Side chains for a minibinder against an ArsR family regulator

A bulky isoleucine stands out among the alanines of one helix in this target, an ArsR family transcriptional regulator from the Rhizobium/Agrobacterium group. The site combines that largely nonpolar helix with a more polar stretch near the N-terminus, and the binder is a helical protein of 92 residues. All structures and binding outcomes here are computed, and none has been measured in an experiment.

Target sequence: MKRASTLLTAMSNPRRLQVLSLIARQEIAVGVLAEQIGLSQSALSQHLAKLRRAGSVKTRRDSQHTYYSCRSAAVLTVLSALEAIAWTEQAAAPSRAKAKVAG

Starting binder: SEEFERAYKELKDLAELIEETEEESKEVAKKNPGDKRIKRLYEELKKMAKKLKKALKRIEKERDLEEIRRLEKEARLALARYIRYRIEMANQ

The two are predicted to dock like this:
Amino acid sequence: MKRASTLLTAMSNPRRLQVLSLIARQEIAVGVLAEQIGLSQSALSQHLAKLRRAGSVKTRRDSQHTYYSCRSAAVLTVLSALEAIAWTEQAAAPSRAKAKVAG
Amino acid sequence: SEEFERAYKELKDLAELIEETEEESKEVAKKNPGDKRIKRLYEELKKMAKKLKKALKRIEKERDLEEIRRLEKEARLALARYIRYRIEMANQ
């Protein structure tokens, strides 16, 4: 299996994408990350394991916490690309807001 | 210039990712022969990979920074469309 295939499979999950988006901006302690994502630490741990096996995240431990970060150029490129799509879709879907207001 | 060299290296890295993604999409399309969307995405990635390979040789000689920027935008869009569909497939 090629490296890109492994990485893309790991990123093809809404929760794992959310995790990567958060830790791409700053290093985050796992407890804080679970809270921000809205997952139990057990559920987050399963997702983080898949991301670690794909080589997409780095860990750092101090005496009290485990921290996650992302330094993968490939991951950052993919995240940028997904943001570009979101901008396009935002421009194409303004009617959602109007439908809510129309009474 | 330093700006050109950085941009050129970034485009080369993106081209490598596009090539790897094109190969992955080919295998996914083979495993899903009735899926017209995955086949279209594979063909788009294939076209983009060929375009980048050809353009990188030209850009190295001509040092056209604006062409780098155009190709980066085009390649990122192709990549994003594929990744979004892979996420949709995983959630089915």

1. Problem: What does I83V, on binder helix 3, do to the starting design? Solution: The modelled interaction gets stronger, and this variant becomes the running best. The start cannot be placed reliably on the target, whereas V83 rests against target V78 and L82. Valine keeps isoleucine's branched, oily character with one carbon fewer, which probably fits this patch more easily.

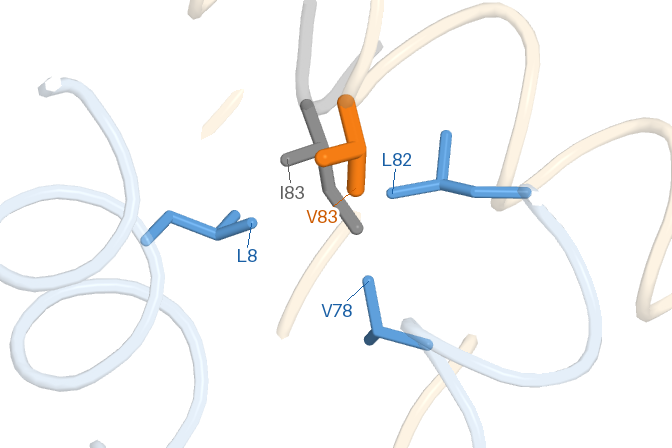
I83V is shown near target L8, V78 and L82, with the old side chain gray, the new one orange and target residues blue. Each close-up shows one of several predicted models, with close polar atoms joined by dashes; the discussion ignores those that don't recur across predictions.

2. Problem: Does R81K, trading one positive side chain for another on helix 3, matter? Solution: Predicted binding holds about level, so R81 stays. The arginine has no consistent partner, while the lysine lies against target I85, and binder R86 gains a hydrogen bond to target T9. Added contacts need not bring a gain.

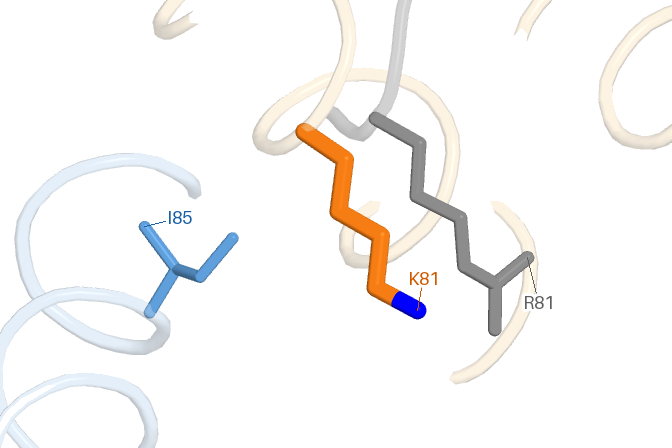
R81K is shown beside target I85.

3. Problem: How does R86H, further along helix 3, fare? Solution: The modelled interaction becomes far weaker, and R86 is retained. Arginine only grazes target L8, T9 and S12, yet with histidine the binder has no dependable placement. Reach or positive charge may matter, though such light contacts hardly explain so large a loss.

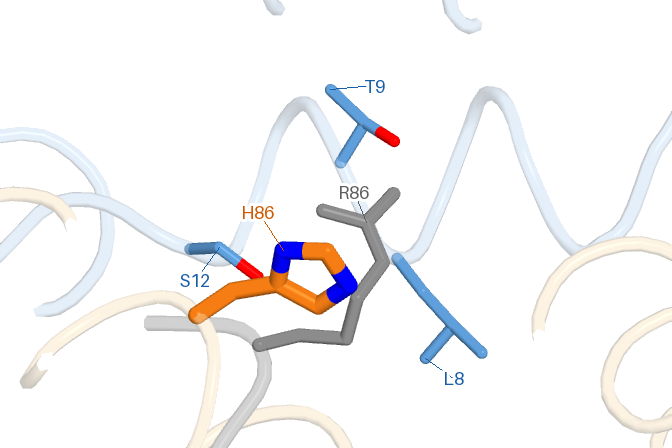
R86H is shown with target L8, T9 and S12.

4. Problem: What follows from E24R, a charge reversal on helix 1? Solution: A much weaker modelled interaction follows, and the swap is dropped. E24 sits against target S5, but the arginine variant finds no clear position. A longer, positive side chain may be unwelcome near the target's N-terminus, which already carries K2 and R3.

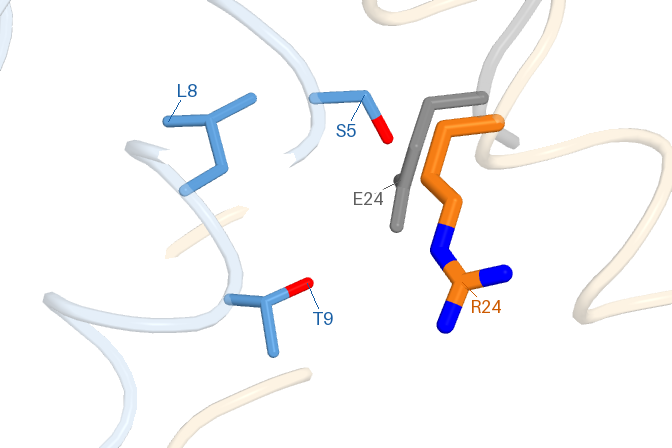
E24R is shown with target S5, L8 and T9.

5. Problem: What happens when E20I puts a nonpolar side chain on helix 1? Solution: The modelled interaction weakens, so E20 remains. Glutamate forms a salt bridge with target R3, and both touches target A4 and hydrogen bonds to its backbone. With isoleucine the docking becomes uncertain, perhaps because a branched hydrocarbon sits poorly among these polar groups.

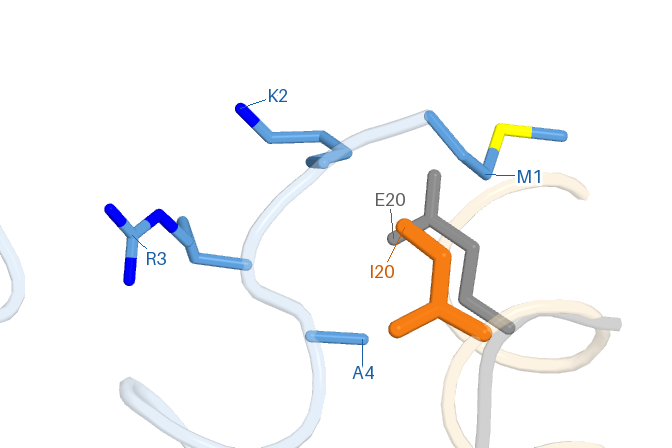
E20I is shown with target M1, K2, R3 and A4.

6. Problem: Does R84K on helix 3 shift the balance? Solution: Predicted strength is essentially unchanged, and the running best keeps R84. Arginine leans on target I85, whereas lysine forms a salt bridge with target E89. One contact seems to be traded for another of similar worth.

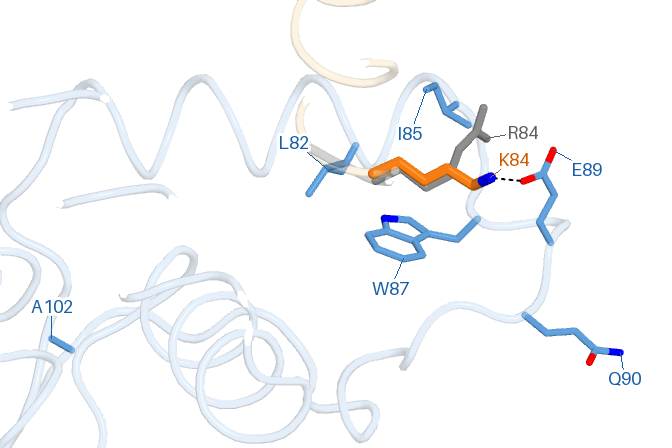
R84K is shown among target residues including L82, I85 and E89.

7. Problem: What about the same chemistry earlier on helix 3, R76K? Solution: Here the modelled interaction strengthens, and K76 joins V83 in the running best. Arginine contacts target A81, and lysine keeps that contact while adding a hydrogen bond to target S80. Its shorter chain and compact amine plausibly meet the serine more comfortably.

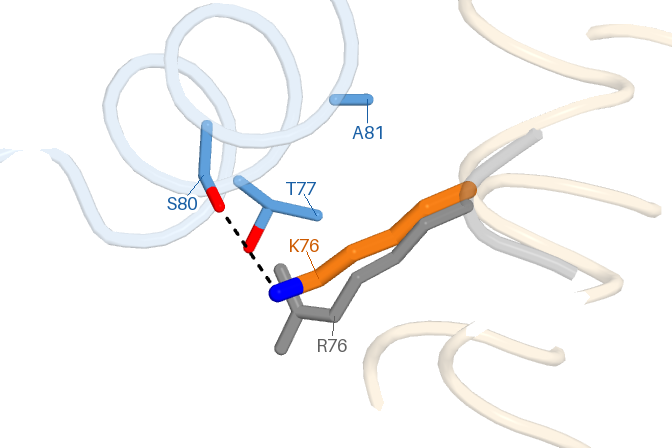
R76K is shown with target T77, S80 and A81.

8. Problem: With K76 in place, what does R81K do? Solution: It makes no real difference to the modelled interaction and is set aside. R81 brushes target I85 and K81 settles more fully against it, but this position appears to accept either long, positive side chain.

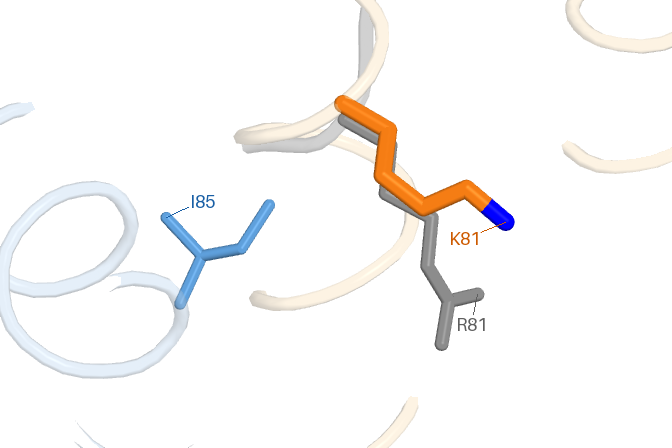
R81K is shown next to target I85.

9. Problem: How does helix 1 respond to L17P? Solution: Predicted binding weakens sharply, so L17 is kept. Binder L17 lies against target A74, and with proline no reliable complex emerges. Proline has less nonpolar reach and lacks the backbone NH needed for helical hydrogen bonding, so both the contact and the helix may suffer.

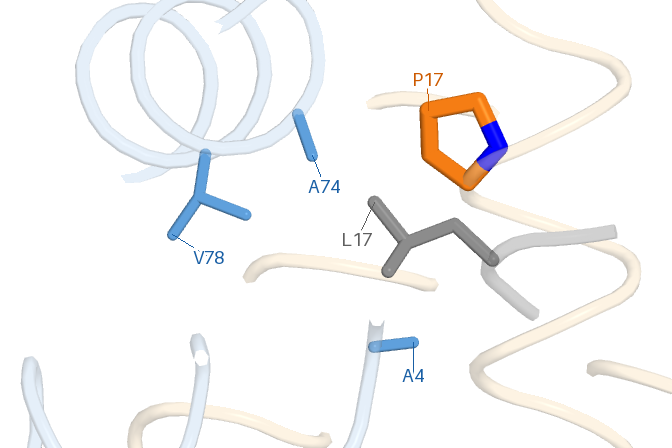
L17P is shown with target A4, A74 and V78.

10. Problem: And L14P, one turn earlier? Solution: The modelled interaction is far weaker, and L14 stays. Leucine only skims target T77, while proline presses closer. Binder L17 moves from target A74 to target L7 and L8, binder E24 gains a hydrogen bond to target T9, and binder K76 loses its bond to target S80. This rearrangement suggests that proline distorts helix 1 and shifts the wider fit.

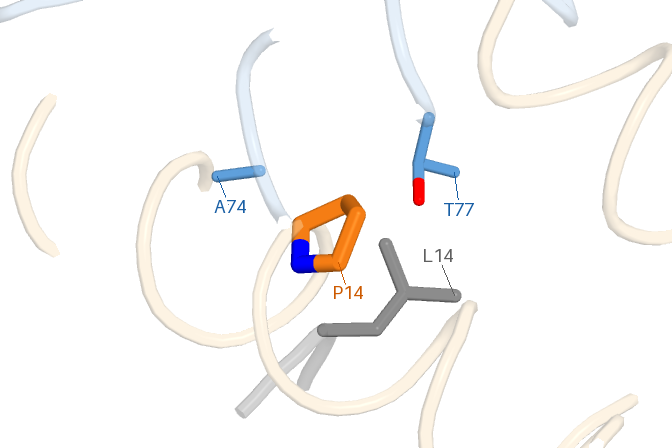
L14P is shown with target A74 and T77.

11. Problem: What comes of removing a helix 1 side chain with E20G? Solution: The modelled interaction stays much the same, and E20 is carried on. In this running best, glutamate rests against target M1, while glycine makes faint contact with target M1 and A4. The acid therefore looks dispensable here, and isoleucine's earlier cost may reflect its shape more than the missing charge.

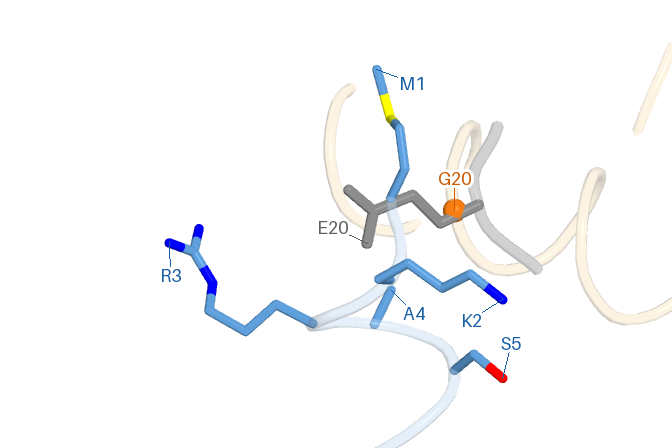
E20G is shown with target M1 through S5.

12. Problem: What does added bulk do in A80L, on helix 3? Solution: It makes the modelled interaction much weaker, and the variant is discarded. Alanine nestles against target A81, L82 and I85, whereas leucine leaves the binder without a trustworthy placement. The patch is nonpolar, but there is probably too little room for a large side chain.

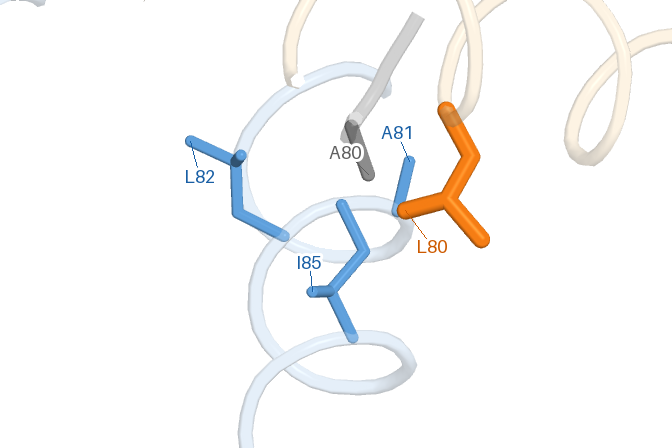
A80L is shown with target A81, L82 and I85.

13. Problem: How does K76L, removing a charge from helix 3, compare? Solution: Predicted binding is far weaker, so lysine stays. K76 hydrogen bonds to target S80 and touches target A81, while the leucine variant has no well-defined docking. Since both arginine and lysine support a complex, a long side chain with a positive tip seems to suit this spot.

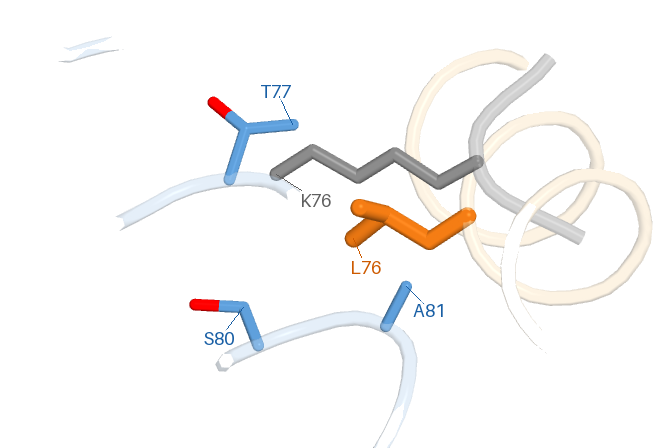
K76L is shown with target T77, S80 and A81.

14. Problem: What does R86H do now that the binder carries K76? Solution: Once more the modelled interaction weakens greatly, and R86 remains. Arginine lightly touches target T9 and S12, and histidine again leaves the complex unresolved. The repeat suggests that this arginine matters more than its contacts reveal.

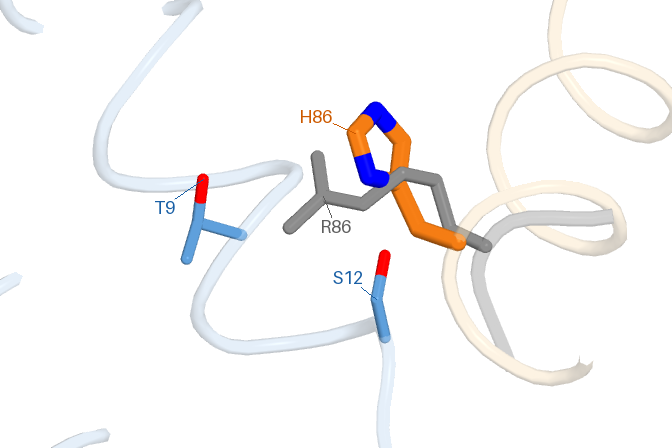
R86H is shown with target T9 and S12.

15. Problem: What results when E24D shortens an acid on helix 1? Solution: The modelled interaction gets stronger, and D24 enters the running best. Glutamate just reaches target S5 and L8, whereas aspartate sits against both and hydrogen bonds to S5. Together with the arginine result, this suggests that a short, negative side chain best matches the serine.

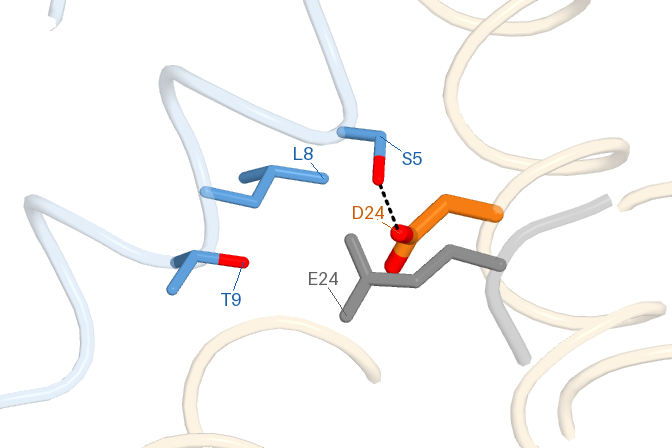
E24D is shown with target S5, L8 and T9.

16. Problem: What does A80G, removing a methyl group from helix 3, bring? Solution: It brings a stronger modelled interaction, and G80 is kept. Glycine only brushes target A81, L82 and I85, where alanine sits snugly. However, binder K76, L77 and L79 gain close contact with target S80, A84 and A81 respectively, while binder L17 loses target A74. Although glycine usually destabilizes helices, it may let these two draw closer, which also fits the leucine result.

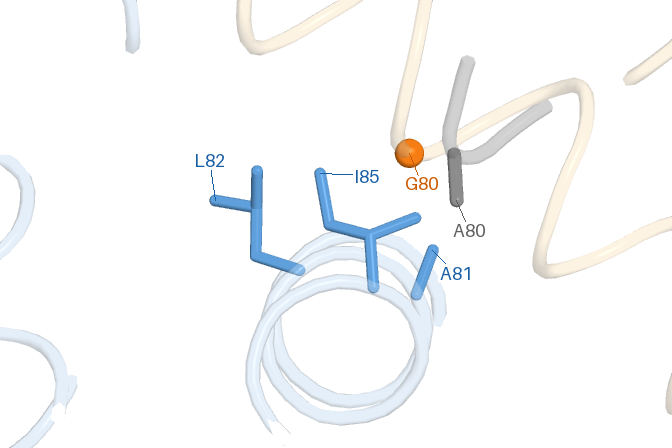
A80G is shown with target A81, L82 and I85.

The best design overall is E24D+R76K+A80G+V83 in side-chain terms, that is, the start with E24D+R76K+A80G+I83V. Its modelled interaction is far stronger than that of the start, and its interface is predicted with confidence.

Final binder: SEEFERAYKELKDLAELIEETEEDSKEVAKKNPGDKRIKRLYEELKKMAKKLKKALKRIEKERDLEEIRRLEKEAKLALGRYVRYRIEMANQ

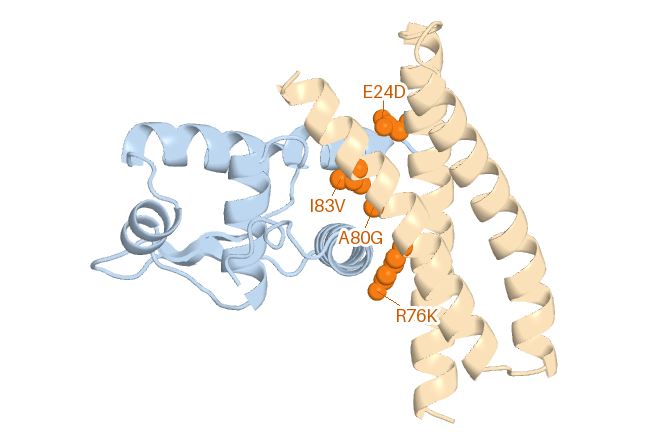
The final complex is shown with the target pale blue, the binder pale orange and side chains that differ from the start as orange spheres.

What, then, does this target want? The predictions favor a close-fitting, largely nonpolar face on binder helix 3. Binder L77 meets target A84 and I85, L79 meets target V78 and A81, V83 meets target V78 and L82, and R84 lies along target I85. Binder Y82 and R86 cover target L8, with R86 also hydrogen bonding to target T9, and I87 reaches target S12, P14 and L17. On helix 1, binder L17 rests on target T77 and E20 bonds to the backbone of target A4. Binder positions 77, 79, 82 and 87 are never varied, so their preferences remain open.

Where alternatives are compared, the predictions favor glycine at binder position 80, valine at 83 and arginine at 86, with lysine at 76 and aspartate at 24 as partners for target S80 and S5. Binder positions 81 and 84 accept arginine or lysine, and 20 accepts glutamate or glycine. The predictions argue against leucine at 76 or 80, isoleucine at 20, arginine at 24, histidine at 86, and proline at 14 or 17.